What a minibinder needs to grip N5-carboxyaminoimidazole ribonucleotide mutase

A tryptophan projects from a helix of N5-carboxyaminoimidazole ribonucleotide mutase, right beside its β-sheet. The starting minibinder ran a strand past that ring, pairing with a target strand on each side, and laid two helices against the neighboring surface.

Target sequence: MEACTAQLEAFGIEHEVTVCSAHRDPKGVMEWATGARERGLKVVIAAAGGAAHLPGVVAAWTDLPVIGVPVPTEHLGGQDSLYSIVQMPAGIPVATVAIGAAGAKNAAWLAARILGLGDSDLADRHRQLRTSLGGR

Starting binder: HPPIDILEEAGSFEDLTPSDKENFANFLLEQVEEGSPAIALMMMLEPFRDFDPEIRDLYERLEETDDEEEAYEIIRQIAERILERVRQ

Predicted complex (target, then binder):
């Protein structure tokens, strides 16, 4: 997730990192996700390794956009993480990016696009940074 | 209040203790009484799907039902089965 936080910093987007467990503290995760909008959050980026379930659980309790980042694992290169995150029932979307550093960066790029819908200065910074990549 | 939070999952499902599983099952029973959305409780249950042939059968029924009261009954049964397993 260092690639994601570095990219958010390049956009000038404030962020926090929270470590949690949906199965050790299910009530805490439920309350965190349910209250996220009222606390001022706009986008949740949820990282998951192995057969990780955190992005889907959070998406079930919040109405905010959830971006799922499958983390590489030793055993399957992260394919188990990817499958766990993309296979959500209707009504519980997780916007899933690629496994690895490129995906983690694109989680930040997608978050910047979402925030930029209501923040023209951020939308301009996104365009400037994208032009630096060769006009993409 | 930052606009973005990055969540990372702590630990693995395989490392849950019997006490963790008991706490989780009791959480499910509480949320059924509170009327929490059955689909959200189903998402939290997914890792238990293959722990036991009975739970696997119940979870498959849970995925297929359109009746929220039936869903709550199935969730209660899964939670009670988890409690039985941790007491053995």
């Amino acid at each position: 997730m260092e690639a994601c936080t570095a990219q958010l910093e390049a956009f000038g987007i404030e962020h926090e990192v929270t470590v949690c467990s949906a199965h050790r503290d299910p009530k805490g995760v439920m309350e965190w996700a349910t209250g996220a909008r009222e606390r001022g959050l706009k986008v949740v980026i949820a990282a998951a390794g192995g057969a990780a379930h955190l992005p889907g659980v959070v998406a079930a309790w919040t109405d905010l956009p959830v971006i799922g980042v499958p983390v590489p694992t030793e055993h399957l290169g992260g394919q188990d993480s990817l499958y766990s995150i993309v296979q959500m029932p209707a009504g519980i979307p997780v916007a899933t990016v690629a496994i690895g550093a490129a995906g983690a960066k694109n989680a930040a790029w997608l978050a910047a696009r979402i925030l930029g819908l209501g923040d023209s200065d951020l939308a301009d910074r996104h365009r400037q940074l994208r032009t630096s990549l060769g006009g993409r | 209040h930052p606009p973005i939070d990055i969540l990372e999952e702590a630990g693995s499902f395989e490392d849950l203790t019997p006490s963790d599983k008991e706490n989780f099952a009791n959480f499910l029973l509480e949320q059924v009484e509170e009327g929490s959305p059955a689909i959200a409780l189903m998402m939290m249950l997914e890792p238990f799907r293959d722990f036991d042939p009975e739970i696997r059968d119940l979870y498959e029924r849970l995925e297929e039902t359109d009746d929220e009261e039936e869903a709550y009954e199935i969730i209660r049964q899964i939670a009670e089965r988890i409690l039985e397993r941790v007491r053995q």

Every structure here was computed, and every gain or loss in binding is a model's estimate rather than a measurement. Each variant made its changes to the working design, the best binder up to that point.

1. Glu9Phe/Leu16Ile/Phe27Pro changed residues that touched the target's Leu54, its His23 and Arg24, and its Pro26, Lys27 and Met30, respectively. The variant was predicted to weaken binding greatly. The model could not place the binder reliably. Proline lacks the backbone hydrogen a helix needs, making position 27 a plausible culprit.

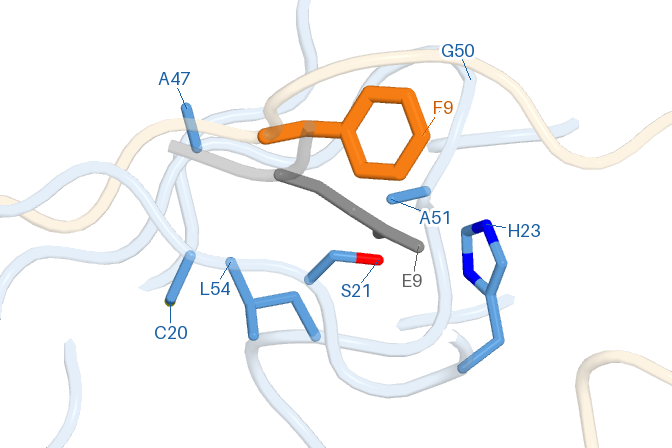
Glu9Phe near the target's Ser21, Ala47 and Leu54, with the old side chain gray, the new one orange and target residues blue. Here and below, any dashes link polar atoms that lie close in one sampled model; the text goes by what most predictions agree on, which may be fewer bonds.

2. Glu9Val/Met43Trp/Glu46Met replaced a contact with the target's Leu54, a methionine nestled between its Gly56, Ala60 and Met88, and a hydrogen bond to its His53. So edited, the binder was expected to bind far less strongly. Val9 kept Leu54, Trp43 reached the target's Val57 but left Ala60 and Ile92, and Met46 merely rested against His53. The indole may have been too bulky there.

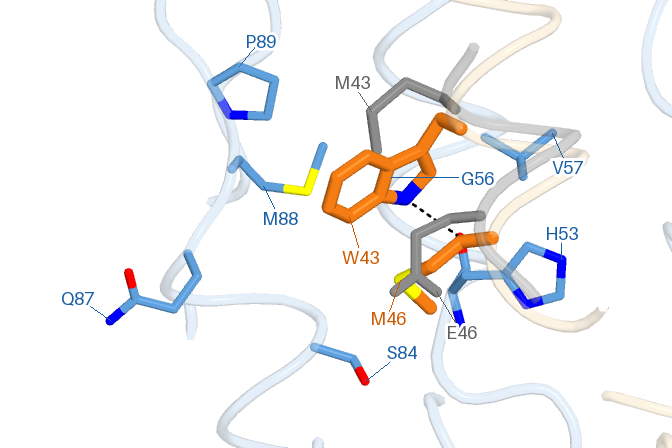
Met43Trp/Glu46Met with the target's His53, Gly56, Val57 and Met88.

3. In Pro2Leu/Glu8Trp/Ser36Leu, the old residues lay against the target's Glu14 to Glu16, its Met1 and Val17, and its Trp61, respectively. Predicted affinity fell sharply. Leu2 kept its neighbors, Trp8 traded Val17 for the target's Ala47, and Leu36 added the target's Met30. These modest differences do not explain the drop.

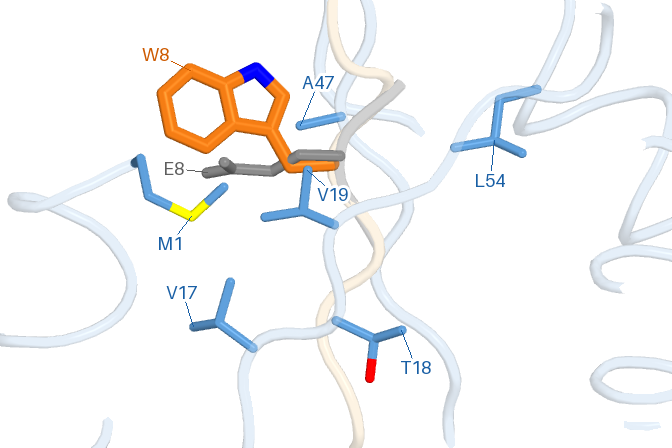
Glu8Trp with the target's Met1, Val17 and Ala47.

4. Glu30Lys/Met44Leu/Glu46Leu altered a salt bridge to the target's Lys27, a methionine among its Pro26, Val57 and Trp61, and the hydrogen bond to its His53. The modelled association deteriorated. Lys30 and Leu46 made no lasting contacts, and Leu44 swapped Pro26 for the target's Ala22. Putting a positive charge near Lys27 may have contributed.

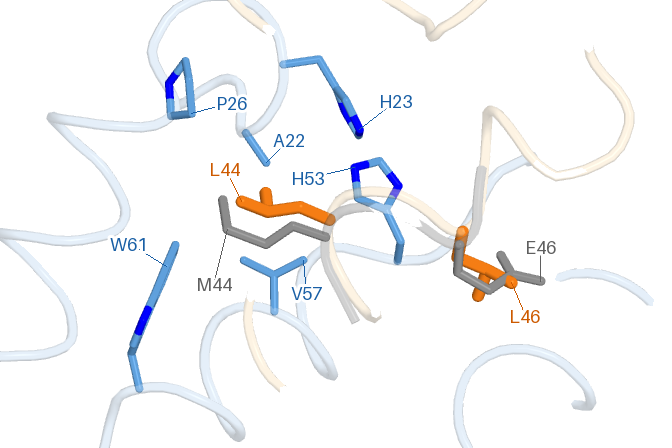
Met44Leu/Glu46Leu with the target's Pro26, His53, Val57 and Trp61.

5. Next came Asp5Met/Glu8Lys/Leu41Phe. Asp5 hydrogen-bonded to the target's Thr18 but sat near its like-charged Glu16, Glu8 touched its Met1 and Val17, and the binder's Leu41 touched its Trp61. The changes weakened predicted binding. Met5 lost the Thr18 bonds, while Lys8 and Phe41 kept their partners. The binder's Ala40 and Met43 left the target's Ala60, perhaps because the larger Phe41 nudged their helix.

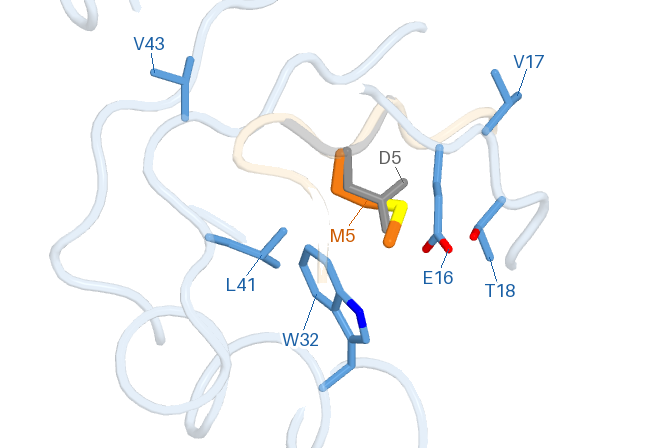
Asp5Met with the target's Glu16, Thr18 and Trp32.

6. His1Ser/Pro3Arg/Ala10Gly changed a histidine bonded to the backbone of the target's Arg39, a proline against its Glu14, Lys42 and Leu115, and an alanine whose backbone bonded to its Cys20 and Arg24. This binder was predicted to bind more strongly and became the working design. Ser1 only grazed the target, and Gly10 kept just the Cys20 bond. Arg3 preserved the backbone pairing and added a salt bridge to the target's Asp119, a plausible but unisolated source of the gain.

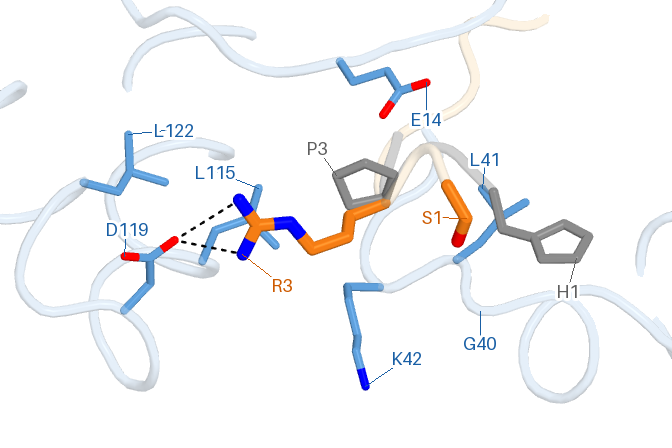
Pro3Arg/His1Ser with the target's Glu14, Lys42, Leu115 and Asp119.

7. Arg3Tyr/Ile4Asn/Phe24Tyr replaced that arginine, an isoleucine among the target's Leu8, Ile13, Ile45 and Leu115, and a ring against its His23 and Pro26. Computed affinity decreased steeply. Tyr24 kept both neighbors, but Tyr3 lost the salt bridge and Asn4 only brushed its surroundings. A polar amide probably suited that hydrophobic pocket poorly.

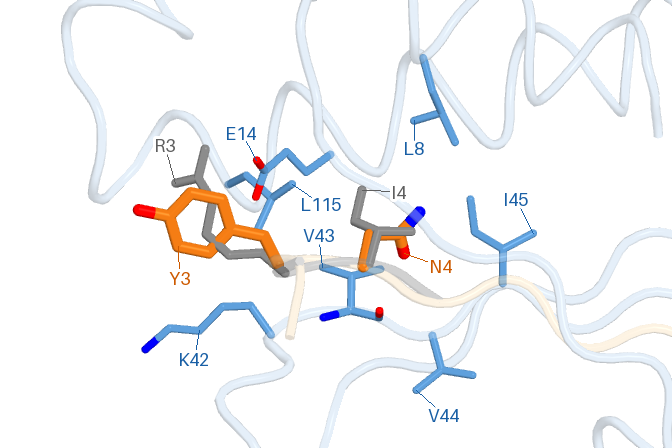
Ile4Asn/Arg3Tyr with the target's Leu8, Lys42, Ile45 and Leu115.

8. Arg3Val/Ile6Val/Phe24Tyr revisited the same arginine and ring, along with an isoleucine touching the target's Thr5, Leu8 and Val17. The predicted association deteriorated badly. Val3 lost the target's Asp119 and Leu115, and Val6 packed only against Val17, so shorter side chains may have left gaps. Tyr24 again kept its contacts, but its presence in both this variant and the previous one leaves it under suspicion.

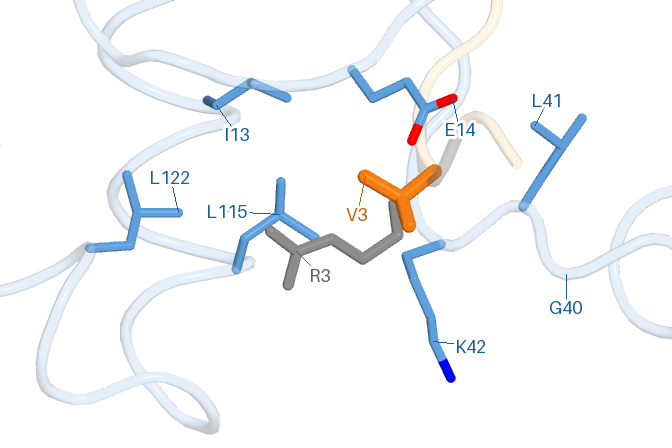
Arg3Val with the target's Glu14, Lys42 and Leu115.

9. Before Glu9Lys/Gln31Ser/Ser36Ala, Glu9 hydrogen-bonded to the target's Ser21 and touched its Ala52, Gln31 touched its Met30, and Ser36 its Trp61. The variant was predicted to weaken binding greatly. Lys9 kept only Ala52, Ser31 fell out of contact, and Ala36 stayed on Trp61. The lost polar bond and shortened helix side chain may both have mattered.

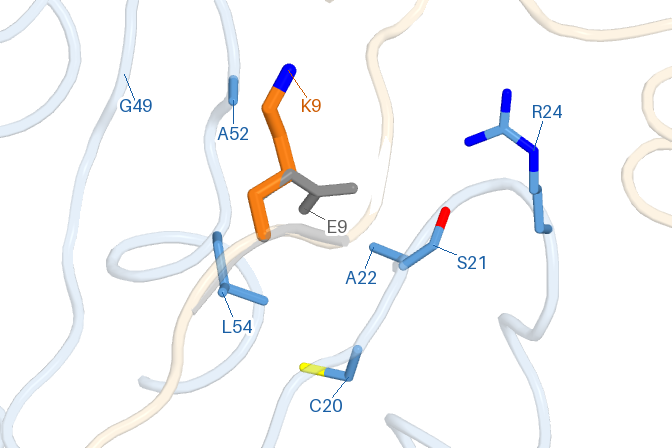
Glu9Lys with the target's Ser21, Arg24 and Ala52.

10. Phe24Ile/Phe27Val/Glu30Met replaced the rings covering the target's His23, Pro26, Lys27 and Met30, plus a glutamate that now barely reached Lys27. The binder was expected to bind much less strongly. Ile24 held only Pro26, Val27 only Lys27, and Met30 of the binder nothing steadily. The smaller, branched side chains probably could not cover the same surface.

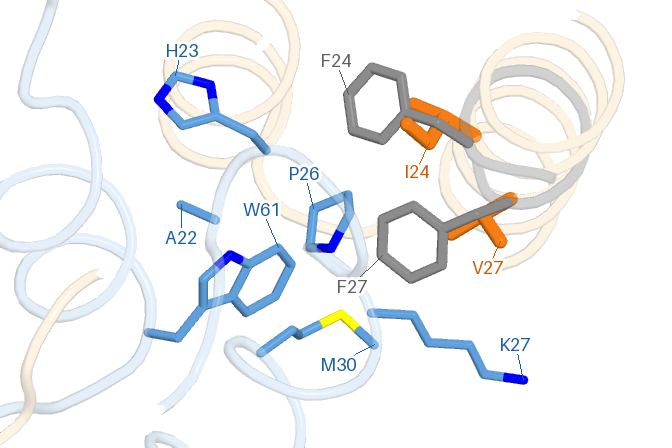
Phe27Val/Phe24Ile with the target's His23, Pro26, Lys27 and Met30.

11. Pro2Leu/Phe27Met/Ala40Leu changed a proline against the target's His15 and Glu16, the ring over its Pro26, Lys27 and Met30, and an alanine against its Ala60 and Trp61. Predicted affinity dropped a long way. Leu2 moved to the target's Leu115 and Asp119, Met27 kept only Pro26, and Leu40 added the target's Ile92. The binder's Arg3 lost a backbone bond, suggesting that the start of the strand had been disturbed.

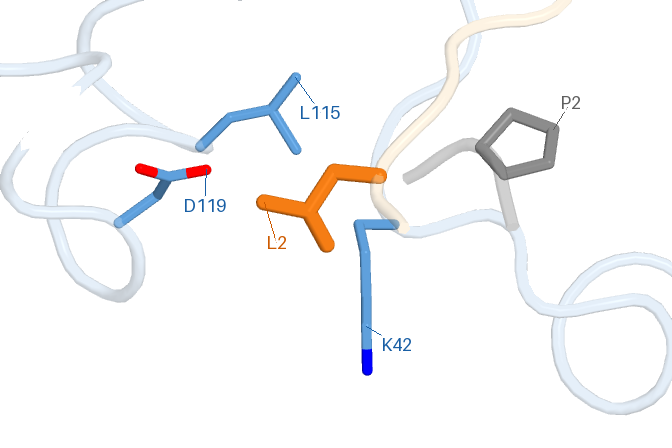
Pro2Leu with the target's Lys42, Leu115 and Asp119, with the old binder laid onto the new pose.

12. Ile6Met/Glu9Phe/Gly10Tyr altered the contact with the target's Thr5, Leu8 and Val17, the bond to its Ser21, and a glycine paired with its Cys20. The modelled association deteriorated sharply. Yet Met6 added the target's Met1, Cys4 and Ile45, Phe9 reached its Ala48 and Leu54, and Tyr10 its Val19 and Ser21. The extra bulk may have displaced the following binder loop, which lost contacts with the target's His23 and Arg24.

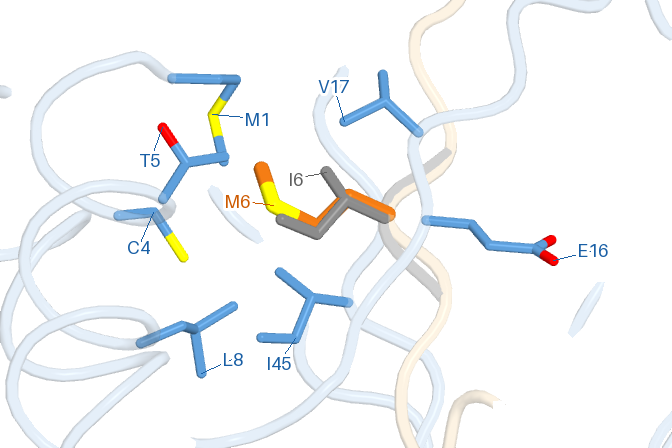
Ile6Met with the target's Met1, Cys4, Leu8, Val17 and Ile45.

13. Asp5Ser/Leu7Glu/Gln31Met changed the aspartate near the target's Glu16, a leucine among its Trp32, Val44, Ala46 and Val58, and the glutamine on its Met30. The variant weakened predicted binding. Ser5 hydrogen-bonded to Glu16 and Met31 kept its partner, but Glu7 lost Val44 and Val58. It also put a negative charge in hydrophobic surroundings near Glu16, which was probably costly.

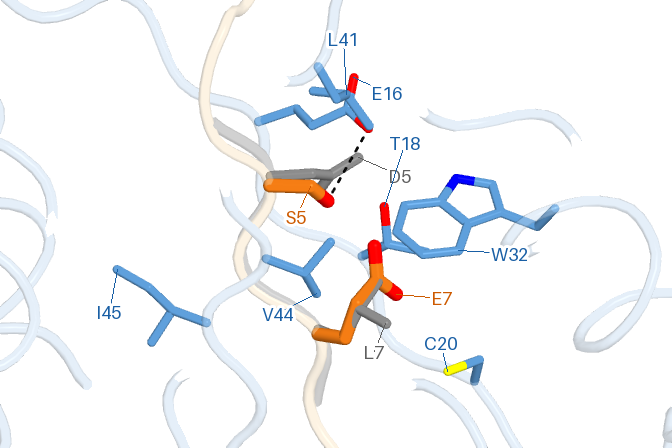
Leu7Glu/Asp5Ser with the target's Glu16, Thr18, Trp32 and Val44.

14. Arg3Lys/Asp20Ala/Glu46Asp changed the binder's salt bridges to the target's Asp119 and Arg24 and its hydrogen bond to His53. The binder was predicted to bind about as strongly, and the working design stayed. All of those polar links vanished, although Lys3 still packed on the target's Lys42 and Leu115. None therefore looked essential, and the long side chain at position 3 may have mattered more than its salt bridge.

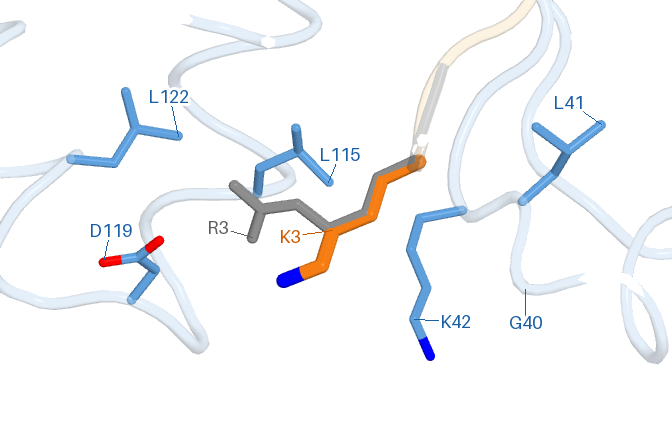
Arg3Lys with the target's Lys42, Leu115 and Asp119.

15. Asp5Ala/Leu7Ala/Met43Val replaced the aspartate near the target's Glu16, the leucine beside its Trp32, and the methionine against its Gly56, Ala60, Met88 and Pro89. Predicted affinity increased, and this became the working design. Both alanines kept their backbone bonds and touched Trp32, Val43 retained the methionine's partners, and the binder's Glu9 paired with the target's Ala47. Smaller side chains may have let the strand settle. Charge relief perhaps helped, though removing Asp5 had not sufficed in variants 5 and 13.

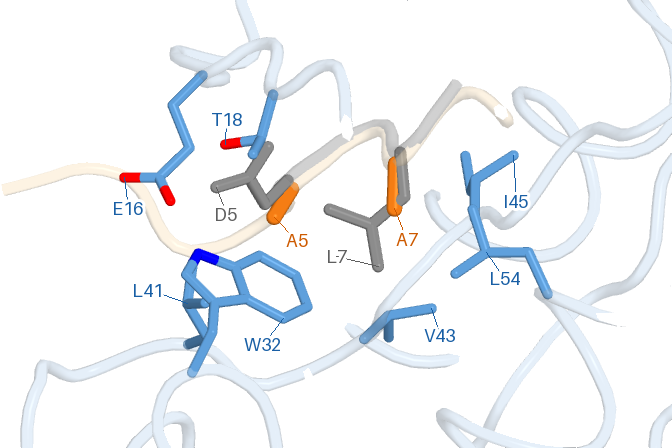
Leu7Ala/Asp5Ala with the target's Glu16, Thr18, Trp32 and Ile45.

16. Ile4Tyr/Glu9Leu/Phe27Met changed the isoleucine in the target's Leu8 and Leu115 pocket, the glutamate against its Ala48 and Leu54, and the ring over its Pro26, Lys27 and Met30. The computed association deteriorated severely. The pose shifted: Tyr4 took the place of Ala5 beside the target's Trp32, Leu9 moved to its Val19, and Met27 lost its Met30. Tyrosine may have been too large for the pocket, pushing the strand out of register.

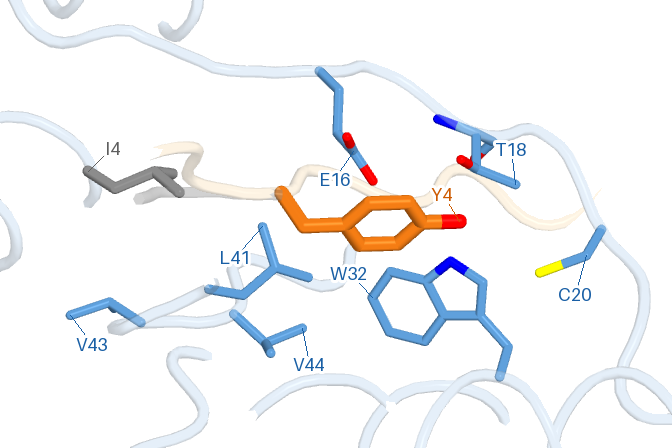
Ile4Tyr with the target's Glu16, Thr18, Trp32 and Leu41.

17. In Ala5Met/Glu9Asp/Asn23Leu, Ala5 had touched the target's Glu16, Trp32 and Leu41, Glu9 its Ala48 and Leu54, and Asn23 had grazed its Arg24 and Pro26. The changes left predicted binding about the same and were not kept. Met5 added the target's Thr18 and Val44, Asp9 matched the glutamate's contacts, and Leu23 settled on Pro26, while the binder's Glu30 lost its salt bridge. Position 5 apparently had room for a flexible side chain.

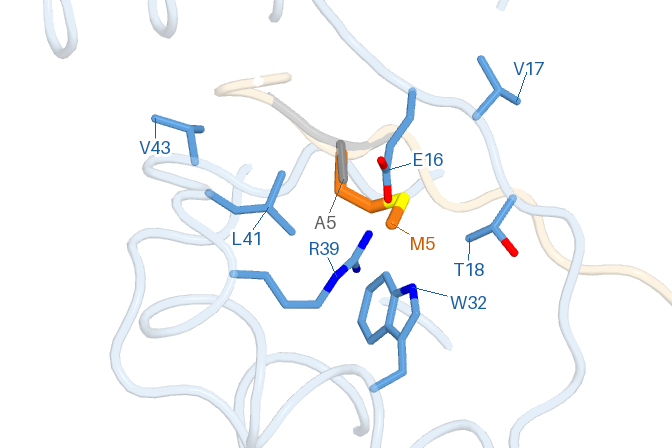
Ala5Met with the target's Glu16, Thr18, Trp32 and Leu41.

The best design was variant 15, carrying His1Ser/Pro3Arg/Asp5Ala/Leu7Ala/Ala10Gly/Met43Val. It was predicted to bind far better than the starting binder, with a confidently modelled interface.

Final binder: SPRIAIAEEGGSFEDLTPSDKENFANFLLEQVEEGSPAIALMVMLEPFRDFDPEIRDLYERLEETDDEEEAYEIIRQIAERILERVRQ

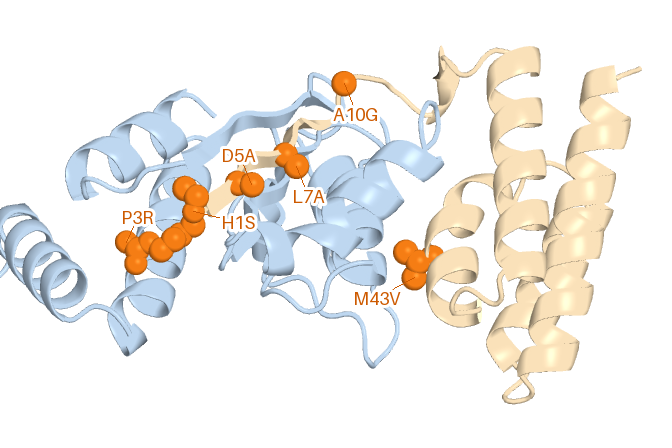
The final complex, with the target pale blue, the binder pale orange and side chains that differ from the start as orange spheres.

Because changes always came in groups, each preference is an inference. The predictions favor a binder strand that pairs with the target's Glu16 to Cys20 on one side and Lys42 to Ala47 on the other. Along it, they favor arginine or lysine at position 3, isoleucines at 4 and 6, alanines at 5 and 7 beside the target's Trp32 (with methionine tolerated at 5), an acidic residue at 9 and glycine at 10.

On the binder's helices, they favor phenylalanines at 24 and 27 over the target's His23, Pro26 and Met30, and Ala40, a compact Val43 and Met44 against the patch around its Ala60 and Trp61. The polar contacts at binder positions 20 and 46 looked dispensable. The predictions argue against polar or oversized residues at 4, negative charge at 7, proline in the first helix, and added bulk for its own sake, since more contact repeatedly failed to improve modelled binding.